# Side-chain changes in a minibinder against an HPt domain-containing protein

The target is an HPt domain-containing protein, or possibly one domain of it: MSAPHLDDRVLASLQEVMEDEYPVLLDTFVLDSEERLRSLHAALQAGDAQALRHTAHSFKGGSSNMGAVLLAGYCKELEESARRGELQRAPALIEQMEREFAIVRILFKQERQRYR

The starting design is a 67-residue minibinder: GEEAKLRREVARFKRLSAALAKKIARKFKNNPEGKAFMFSVLDIYKRAIAKRHAERARALGVYIEIL

This is the structural model for those sequences.
Amino acid sequence: MSAPHLDDRVLASLQEVMEDEYPVLLDTFVLDSEERLRSLHAALQAGDAQALRHTAHSFKGGSSNMGAVLLAGYCKELEESARRGELQRAPALIEQMEREFAIVRILFKQERQRYR
Amino acid sequence: GEEAKLRREVARFKRLSAALAKKIARKFKNNPEGKAFMFSVLDIYKRAIAKRHAERARALGVYIEIL
């Protein structure tokens, strides 16, 4: 069995606490993530390791908080690589993050439809 | 008008945010790791909503203290 894209226990806890604001939280994560991915691409083009590190760190935190465990893992790898100034892997890692986020976005869209 | 509506929505947001913070503190009273986790989630939510309200305030040309 492969690792899950989303930790359902995390999402259940978020729904229980946030109640009516849980759909808003899902929408917020998707919008923030899209902005972060744009920032990662800009930082990559600039060769800006510090911007890569900073954005990957915040993206990791957001992903972990929302139960997006695989996405958080890729964010961690990019953060570590950028911290060491080792940017050779950054294009491939960002591509992995894009693919994983596309899956998470679909799953959150499905989850979102249960509310309204 | 639009300004009055925005001020009511901001007031509601502040009350809801405070209520959620109290709920987290109470629910996770004996779970410091879970409490810290949920407060970080609440902060993400609050920041995002505050940004939307600030954008509306700027569009209307009004000053509102949101957070």
């Amino acid at each position: 069995m492969s690792a899950p894209h989303l930790d359902d226990r995390v999402l259940a806890s978020l729904q229980e606490v946030m109640e009516d604001e849980y759909p808003v939280l899902l929408d917020t994560f998707v919008l923030d993530s899209e902005e972060r991915l744009r920032s990662l691409h800009a930082a990559l083009q600039a060769g800006d390791a510090q911007a890569l590190r900073h954005t990957a760190h915040s993206f990791k935190g957001g992903s972990s908080n929302m139960g997006a465990v695989l996405l958080a893992g890729y964010c961690k790898e990019l953060e570590e690589s950028a911290r060491r100034g080792e940017l050779q892997r950054a294009p491939a890692l960002i591509e992995q993050m894009e693919r994983e986020f596309a899956i998470v976005r679909i799953l959150f869209k499905q989850e979102r439809q249960r509310y309204r | 008008g639009e300004e009055a509506k925005l001020r009511r929505e901001v007031a509601r947001f502040k009350r809801l945010s405070a209520a959620l913070a109290k709920k987290i503190a109470r629910k996770f009273k004996n779970n410091p790791e879970g409490k810290a986790f949920m407060f970080s989630v609440l902060d993400i939510y609050k920041r995002a909503i505050a940004k939307r309200h600030a954008e509306r305030a700027r569009a209307l040309g009004v000053y509102i203290e949101i957070l």

## The site

The target site is mostly helical. Val10, Leu14, Val17, Val24, Leu25 and Phe29 supply nonpolar surface, together with Met18 in a loop. The acidic residues Glu16, Glu19, Glu21, Asp32 and Glu35 add negative charge, while Ser13, Thr28 and Asn65 offer uncharged polar groups.

The binder faces this site with two helices. Helix 1 lies along the target from Glu16 to Glu21, and helix 2 reaches across target Leu14, Leu25 and Asn65 toward Glu35.

Each mutant in this ranked series is made from the running best and compared with it. All structures and changes in binding are computed predictions, unconfirmed by measurement.

## Phe28Tyr

Relative to the starting design, Phe28Tyr makes the predicted interaction with the target stronger. On binder helix 1, phenylalanine and tyrosine both rest against target Val17. Tyrosine keeps the aromatic ring and adds a hydroxyl, which may suit a partly exposed position, but no new contact explains the gain. Tyr28 is carried forward.

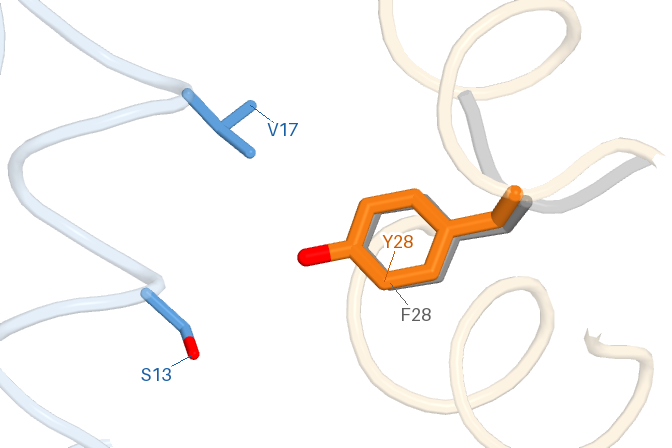
Phe28Tyr beside target Ser13 and Val17, with the old side chain in gray, the new one in orange and target residues in blue. Only one of the repeated predictions is pictured each time, with dashes for its possible hydrogen bonds; only those that persist from model to model count as bonds in the text.

## Lys27Met and Ile44Phe

Lys27Met with Ile44Phe leaves the design a stronger predicted binder. On helix 1, Lys27 lies against target Glu16 and forms a salt bridge with it. Methionine gives up that charge pair and touches both Glu16 and Val17.

On helix 2, Ile44 only grazes target Asn65, whereas phenylalanine reaches target Leu25, Thr28, Phe29 and Asp32. Next to it, binder Tyr45 loses contact with target Val24. The larger ring plausibly fills space that isoleucine leaves empty, although this pair alone cannot assign the credit. Both mutations are carried forward.

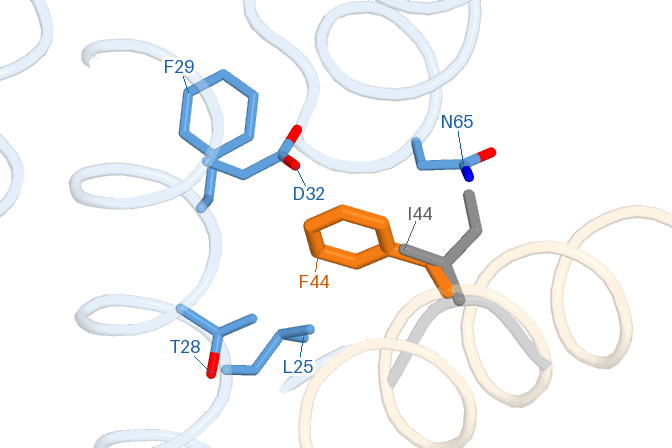
Ile44Phe among target Leu25, Thr28, Phe29, Asp32 and Asn65.

## Met27His and Tyr45His

Once Met27His and Tyr45His are in the sequence, affinity is expected to be far lower. His27 keeps methionine's contact with target Val17 but loses Glu16. On helix 2, Tyr45 lies against target Met18 and Glu21 and hydrogen-bonds to the latter, while the shorter histidine touches only Val24.

The salt bridge from binder Arg12 to target Glu21 also disappears, as does the contact of binder Met38 with target Val17. Losing tyrosine's reach may unsettle the wider interface, though His27 could contribute. Neither mutation is kept.

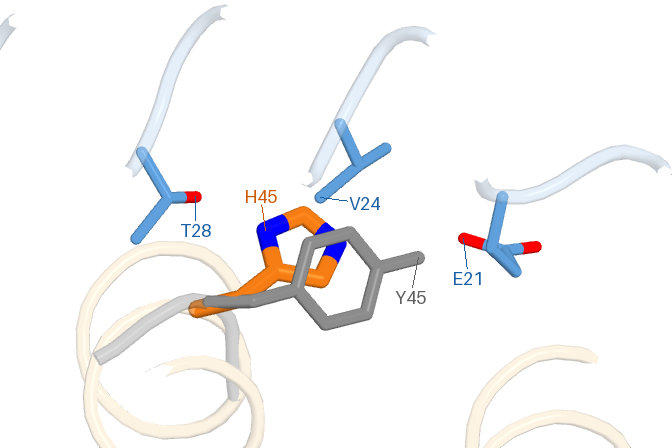
Tyr45His near target Glu21, Val24 and Thr28, with the old binder laid onto the new pose.

## Ala48Gly and Ile49Val

As modelled, Ala48Gly with Ile49Val is a gain for binding. Both mutations shrink helix 2 residues that scarcely meet the target. Before and after, position 48 brushes target Thr28, and position 49 brushes Val24 and Thr28.

The new contacts arise nearby. Binder Tyr45 regains target Val24, and binder Arg52 hydrogen-bonds to target Thr28 and leans on Leu31. Glycine usually costs helix stability, but here less bulk may let the helix settle more favorably against the target. Both mutations join the running best.

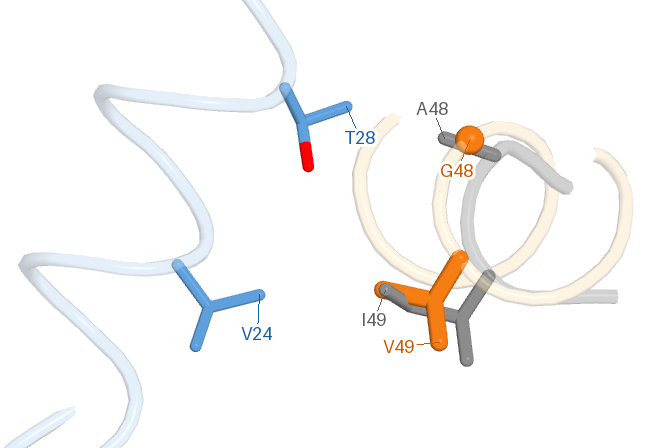
Ala48Gly and Ile49Val opposite target Val24 and Thr28.

## Met27Lys

Carrying Met27Lys, the binder is predicted to bind about as well as the running best. Lysine preserves the contacts with target Glu16 and Val17 and restores the salt bridge to Glu16. The cost of drawing charged groups away from water may offset their attraction.

This neutral reversal also suggests that Phe44 supplies most of the gain from the earlier pairing of Lys27Met and Ile44Phe. The running best retains Met27.

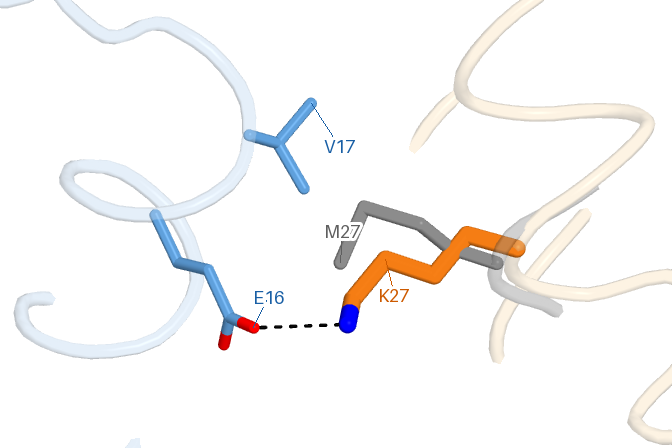
Met27Lys beside target Glu16 and Val17.

## Leu20Ser

Following Leu20Ser, the modelled complex shows impaired binding. Leu20 on helix 1 sits against target Met18, whereas the small, polar serine only skims Met18 and Val17. Binder Lys23 also loses its hydrogen bond to the backbone of target Val17.

Binder Tyr45 gains a contact with target Leu25, apparently too little to compensate. The likely lesson is that target Met18 benefits from a substantial nonpolar partner. Leu20 stays.

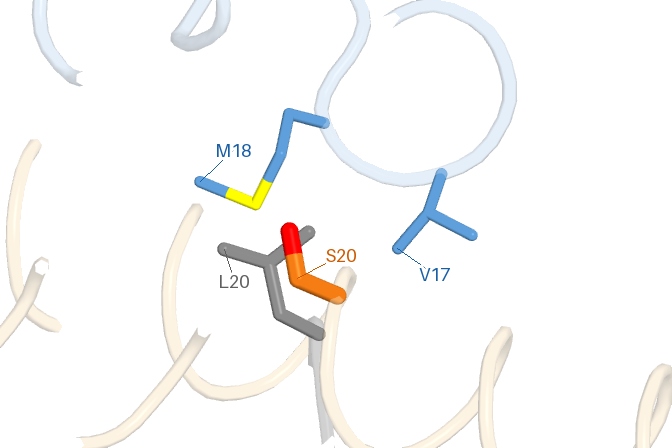
Leu20Ser next to target Val17 and Met18.

## Lys23Tyr

Relative to the running best, Lys23Tyr makes the computed interaction far weaker. Lys23 on helix 1 does several jobs: it hydrogen-bonds to the backbone of target Glu16 and Val17, lies against Val17 and forms a salt bridge with Glu19. Tyrosine keeps only the packing against Val17, and binder Met27 loses both of its target partners.

A flexible chain with a positive tip seems well suited to backbone oxygens and an acidic residue where the target helix turns into a loop. A rigid, neutral ring is a poor substitute, and Lys23 stays.

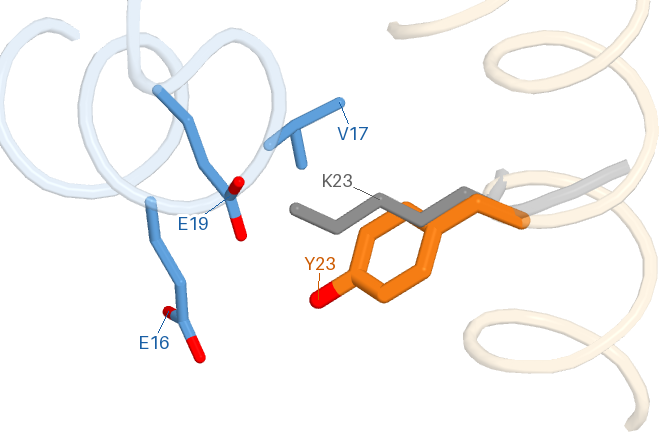
Lys23Tyr with target Glu16, Val17 and Glu19.

## Leu16Ile

Leu16Ile leaves the design about equally good in predicted binding. Both isomers rest against target Glu21 from helix 1, so this contact appears indifferent to where the side chain branches. The running best keeps Leu16.

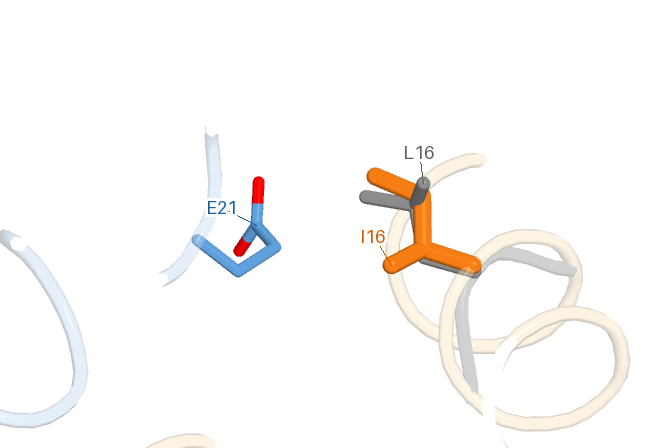
Leu16Ile beside target Glu21.

## Met27Thr and Arg52Asn

With Met27Thr and Arg52Asn in the sequence, predicted affinity is lower. Neither shorter side chain holds a steady contact with the target. Position 27 gives up target Glu16 and Val17, while position 52 on helix 2 gives up its hydrogen bond to target Thr28 and its packing against Leu31. Asparagine can form hydrogen bonds but probably lacks the reach here. The two costs cannot be separated, and neither mutation is kept.

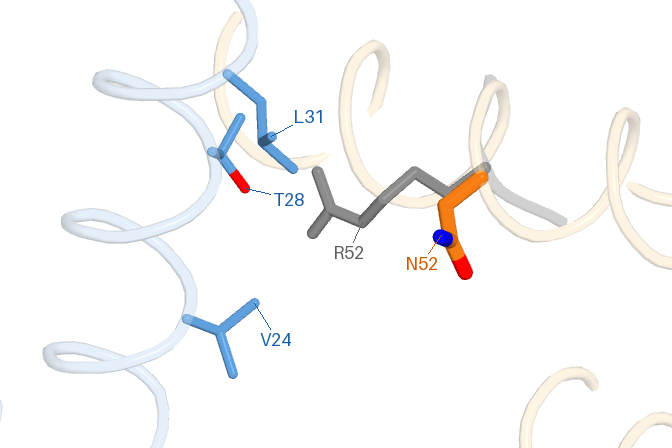
Arg52Asn near target Val24, Thr28 and Leu31.

## Leu16His and Val41Leu

By this prediction, Leu16His with Val41Leu is a large loss for binding. His16 touches target Glu21 just as leucine does. On helix 2, Leu41 retains valine's contacts with target Leu14, Leu25 and Asn65 and adds Met18.

The contacts do not readily explain so large a drop, since the only loss is between binder Met38 and target Ser13. Leucine may crowd a space that valine already fills, but histidine could also be responsible. Both mutations are set aside.

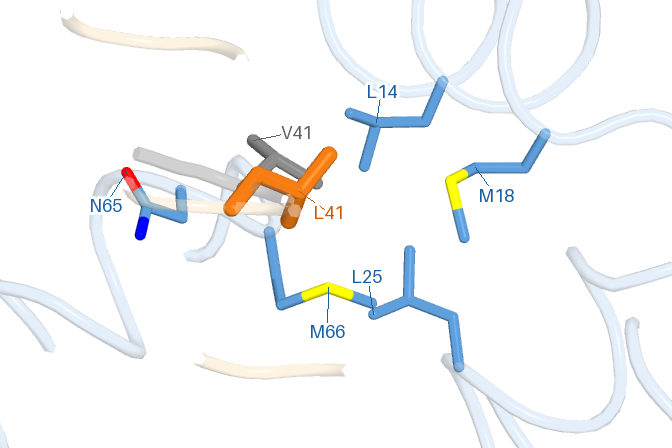
Val41Leu among target Leu14, Met18, Leu25, Asn65 and Met66.

## Met38Tyr and Tyr45Trp

Carrying Met38Tyr and Tyr45Trp, the binder is expected to be weaker than the running best. Both residues sit on helix 2. Tyr38 keeps methionine's contacts with target Ser13, Leu14 and Val17 and adds a hydrogen bond to Ser13. Trp45 keeps target Met18 and Glu21, including the hydrogen bond, and trades Val24 for Leu25.

Farther along, binder Arg52 loses target Leu31. The bulkier rings may shift the helix enough to outweigh the extra hydrogen bond. The running best is unchanged.

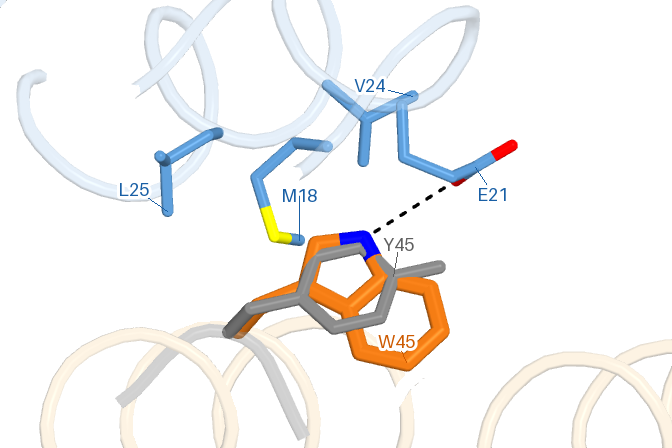
Tyr45Trp with target Met18, Glu21, Val24 and Leu25.

## Ile24Phe and Tyr45Arg

Following Ile24Phe and Tyr45Arg, the complex shows severely impaired predicted binding. In the running best, Ile24 on helix 1 touches target Val17, while Tyr45 covers target Met18, Glu21 and Val24 and hydrogen-bonds to Glu21.

The mutant cannot be placed reliably on the target, so its contacts are unknown. Crowding at position 24 and loss of the aromatic face at 45 are both possible causes. Neither mutation is kept.

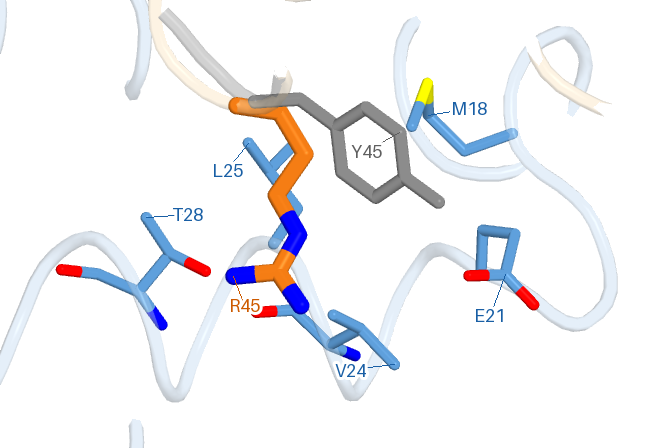
Tyr45Arg near target Met18, Glu21, Val24, Leu25 and Thr28, with the mutant laid onto the earlier design's pose.

## Leu16Arg and Lys51Arg

Relative to the running best, Leu16Arg with Lys51Arg makes the predicted interaction neither clearly stronger nor weaker. Arg16 replaces packing against target Glu21 with salt bridges to Glu19, Asp20 and Glu21, and binder Leu20 now touches that same Glu21. On helix 2, Arg51 preserves lysine's salt bridge to target Glu35.

As at position 27, extra charge pairs bring no evident benefit, perhaps because water competes for them. Leu16 and Lys51 remain.

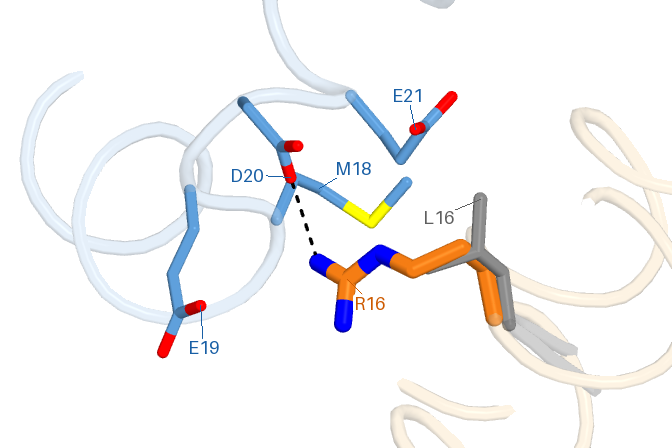
Leu16Arg beside target Met18, Glu19, Asp20 and Glu21.

## Ile24Leu and Val41Leu

Ile24Leu with Val41Leu leaves the design a far weaker predicted binder. Each position keeps its target partners: Val17 for position 24, and Leu14, Leu25 and Asn65 for position 41. Elsewhere, binder Tyr28 loses target Val17 and binder Arg52 loses target Leu31.

Both mutants containing Leu41 suffer large losses, which suggests a tight space suited to valine. Each carries another mutation, however, so the cause is not isolated. Ile24 and Val41 stay.

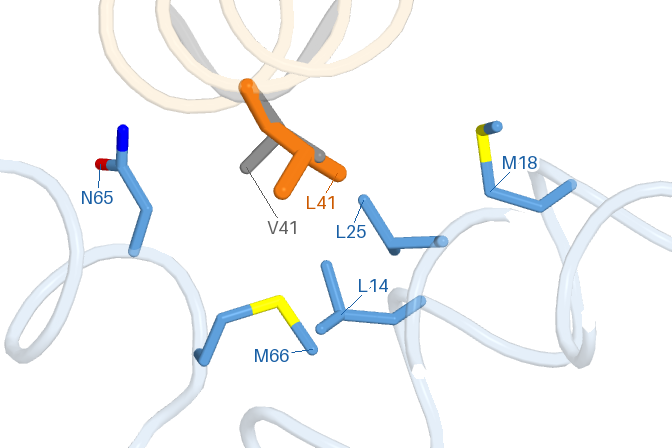
Val41Leu with target Leu14, Met18, Leu25, Asn65 and Met66.

## Leu16Val and Lys46Arg

Once Leu16Val and Lys46Arg are in place, computed affinity is about unchanged. The smaller Val16 still reaches target Glu21, and position 46 on helix 2 has no lasting target contact as either lysine or arginine. Both positions appear to tolerate these conservative changes. Neither is carried forward.

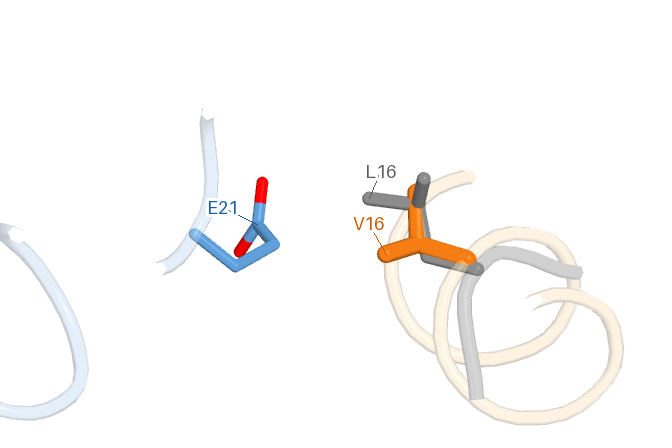
Leu16Val next to target Glu21.

## Met27Tyr and Phe37Glu

As computed, Met27Tyr with Phe37Glu is a loss for binding. Where Met27 rests on target Glu16 and Val17, tyrosine only grazes Glu16. Phe37 on helix 2 lies against target Val10 and Asn65, whereas glutamate hardly reaches Asn65 and loses Val10.

Both changes reduce packing, and a new negative charge may be unwelcome near this acidic site. The running best keeps Met27 and Phe37.

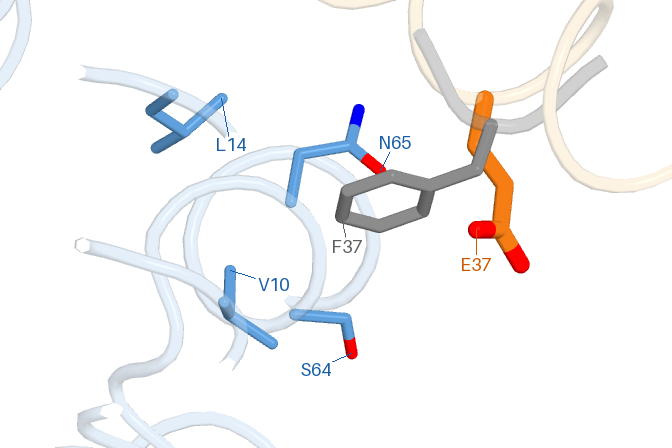
Phe37Glu near target Val10, Leu14, Ser64 and Asn65.

## Leu20Val and Val49Trp

Carrying Leu20Val and Val49Trp, the binder is predicted to be far weaker than the running best. Val20 exchanges leucine's packing against target Met18 for glancing contacts with Val17 and Met18. As with serine here, binder Lys23 loses its hydrogen bond to the target Val17 backbone, suggesting that length matters as well as nonpolar character.

Val49 brushes target Val24 and Thr28, but the much larger tryptophan finds no stable contact. Binder Tyr28 and Arg52 also lose target Val17 and Leu31, respectively. Either mutation could contribute, and neither is kept.

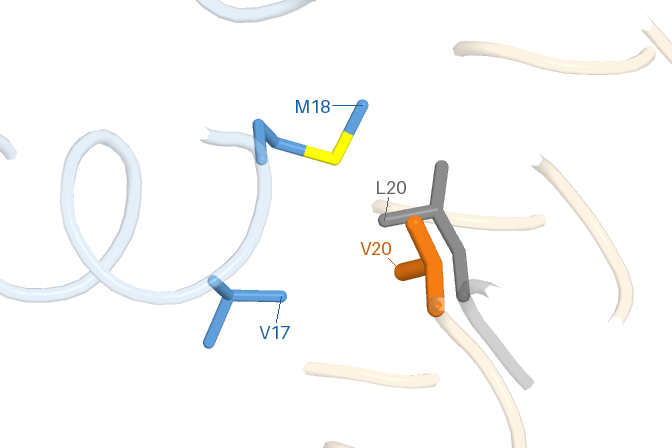
Leu20Val beside target Val17 and Met18.

## The overall best design

The best sequence in the series is: GEEAKLRREVARFKRLSAALAKKIARMYKNNPEGKAFMFSVLDFYKRGVAKRHAERARALGVYIEIL

It carries Lys27Met, Phe28Tyr, Ile44Phe, Ala48Gly and Ile49Val. Its predicted binding is far better than that of the starting design, and its interface is modelled with confidence.

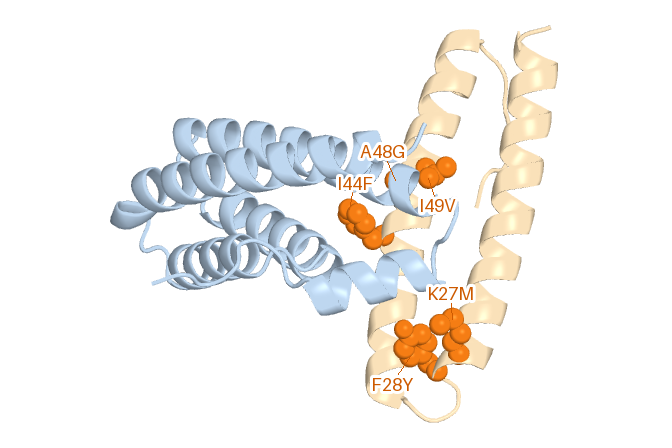
The final complex, with the target in pale blue, the binder in pale orange and side chains that differ from the start as orange spheres.

## What this target wants from a binder

On binder helix 1, the predictions favor nonpolar cover for target Val17 and Met18, provided by Leu20, Ile24 and the ring of Tyr28. They also favor Lys23, whose positive tip engages both the target backbone and Glu19. Single mutations support the choices at 20, 23 and 28. Position 27 accepts a long, flexible methionine or lysine, while position 16 accommodates leucine, isoleucine, valine or arginine.

On binder helix 2, the evidence comes from paired mutations and is less direct. The favored arrangement has an aromatic ring at 37, a flexible methionine at 38, a compact valine at 41, a phenylalanine at 44 reaching target Leu25 and Phe29, and a tyrosine at 45 hydrogen-bonding to target Glu21. Small residues at 48 and 49 go with a long Arg52 that reaches target Thr28 and Leu31. Binder Ser40 and Lys51 add polar links to target Asn65 and Glu35.

The predictions argue against shortening binder Leu20 or replacing Lys23 with a ring. More tentatively, they disfavor extra bulk at 41 or 49, an acid at 37, and replacement of Ile24, Tyr45 or Arg52. Overall, they favor side chains of fitting length and shape over additional salt bridges.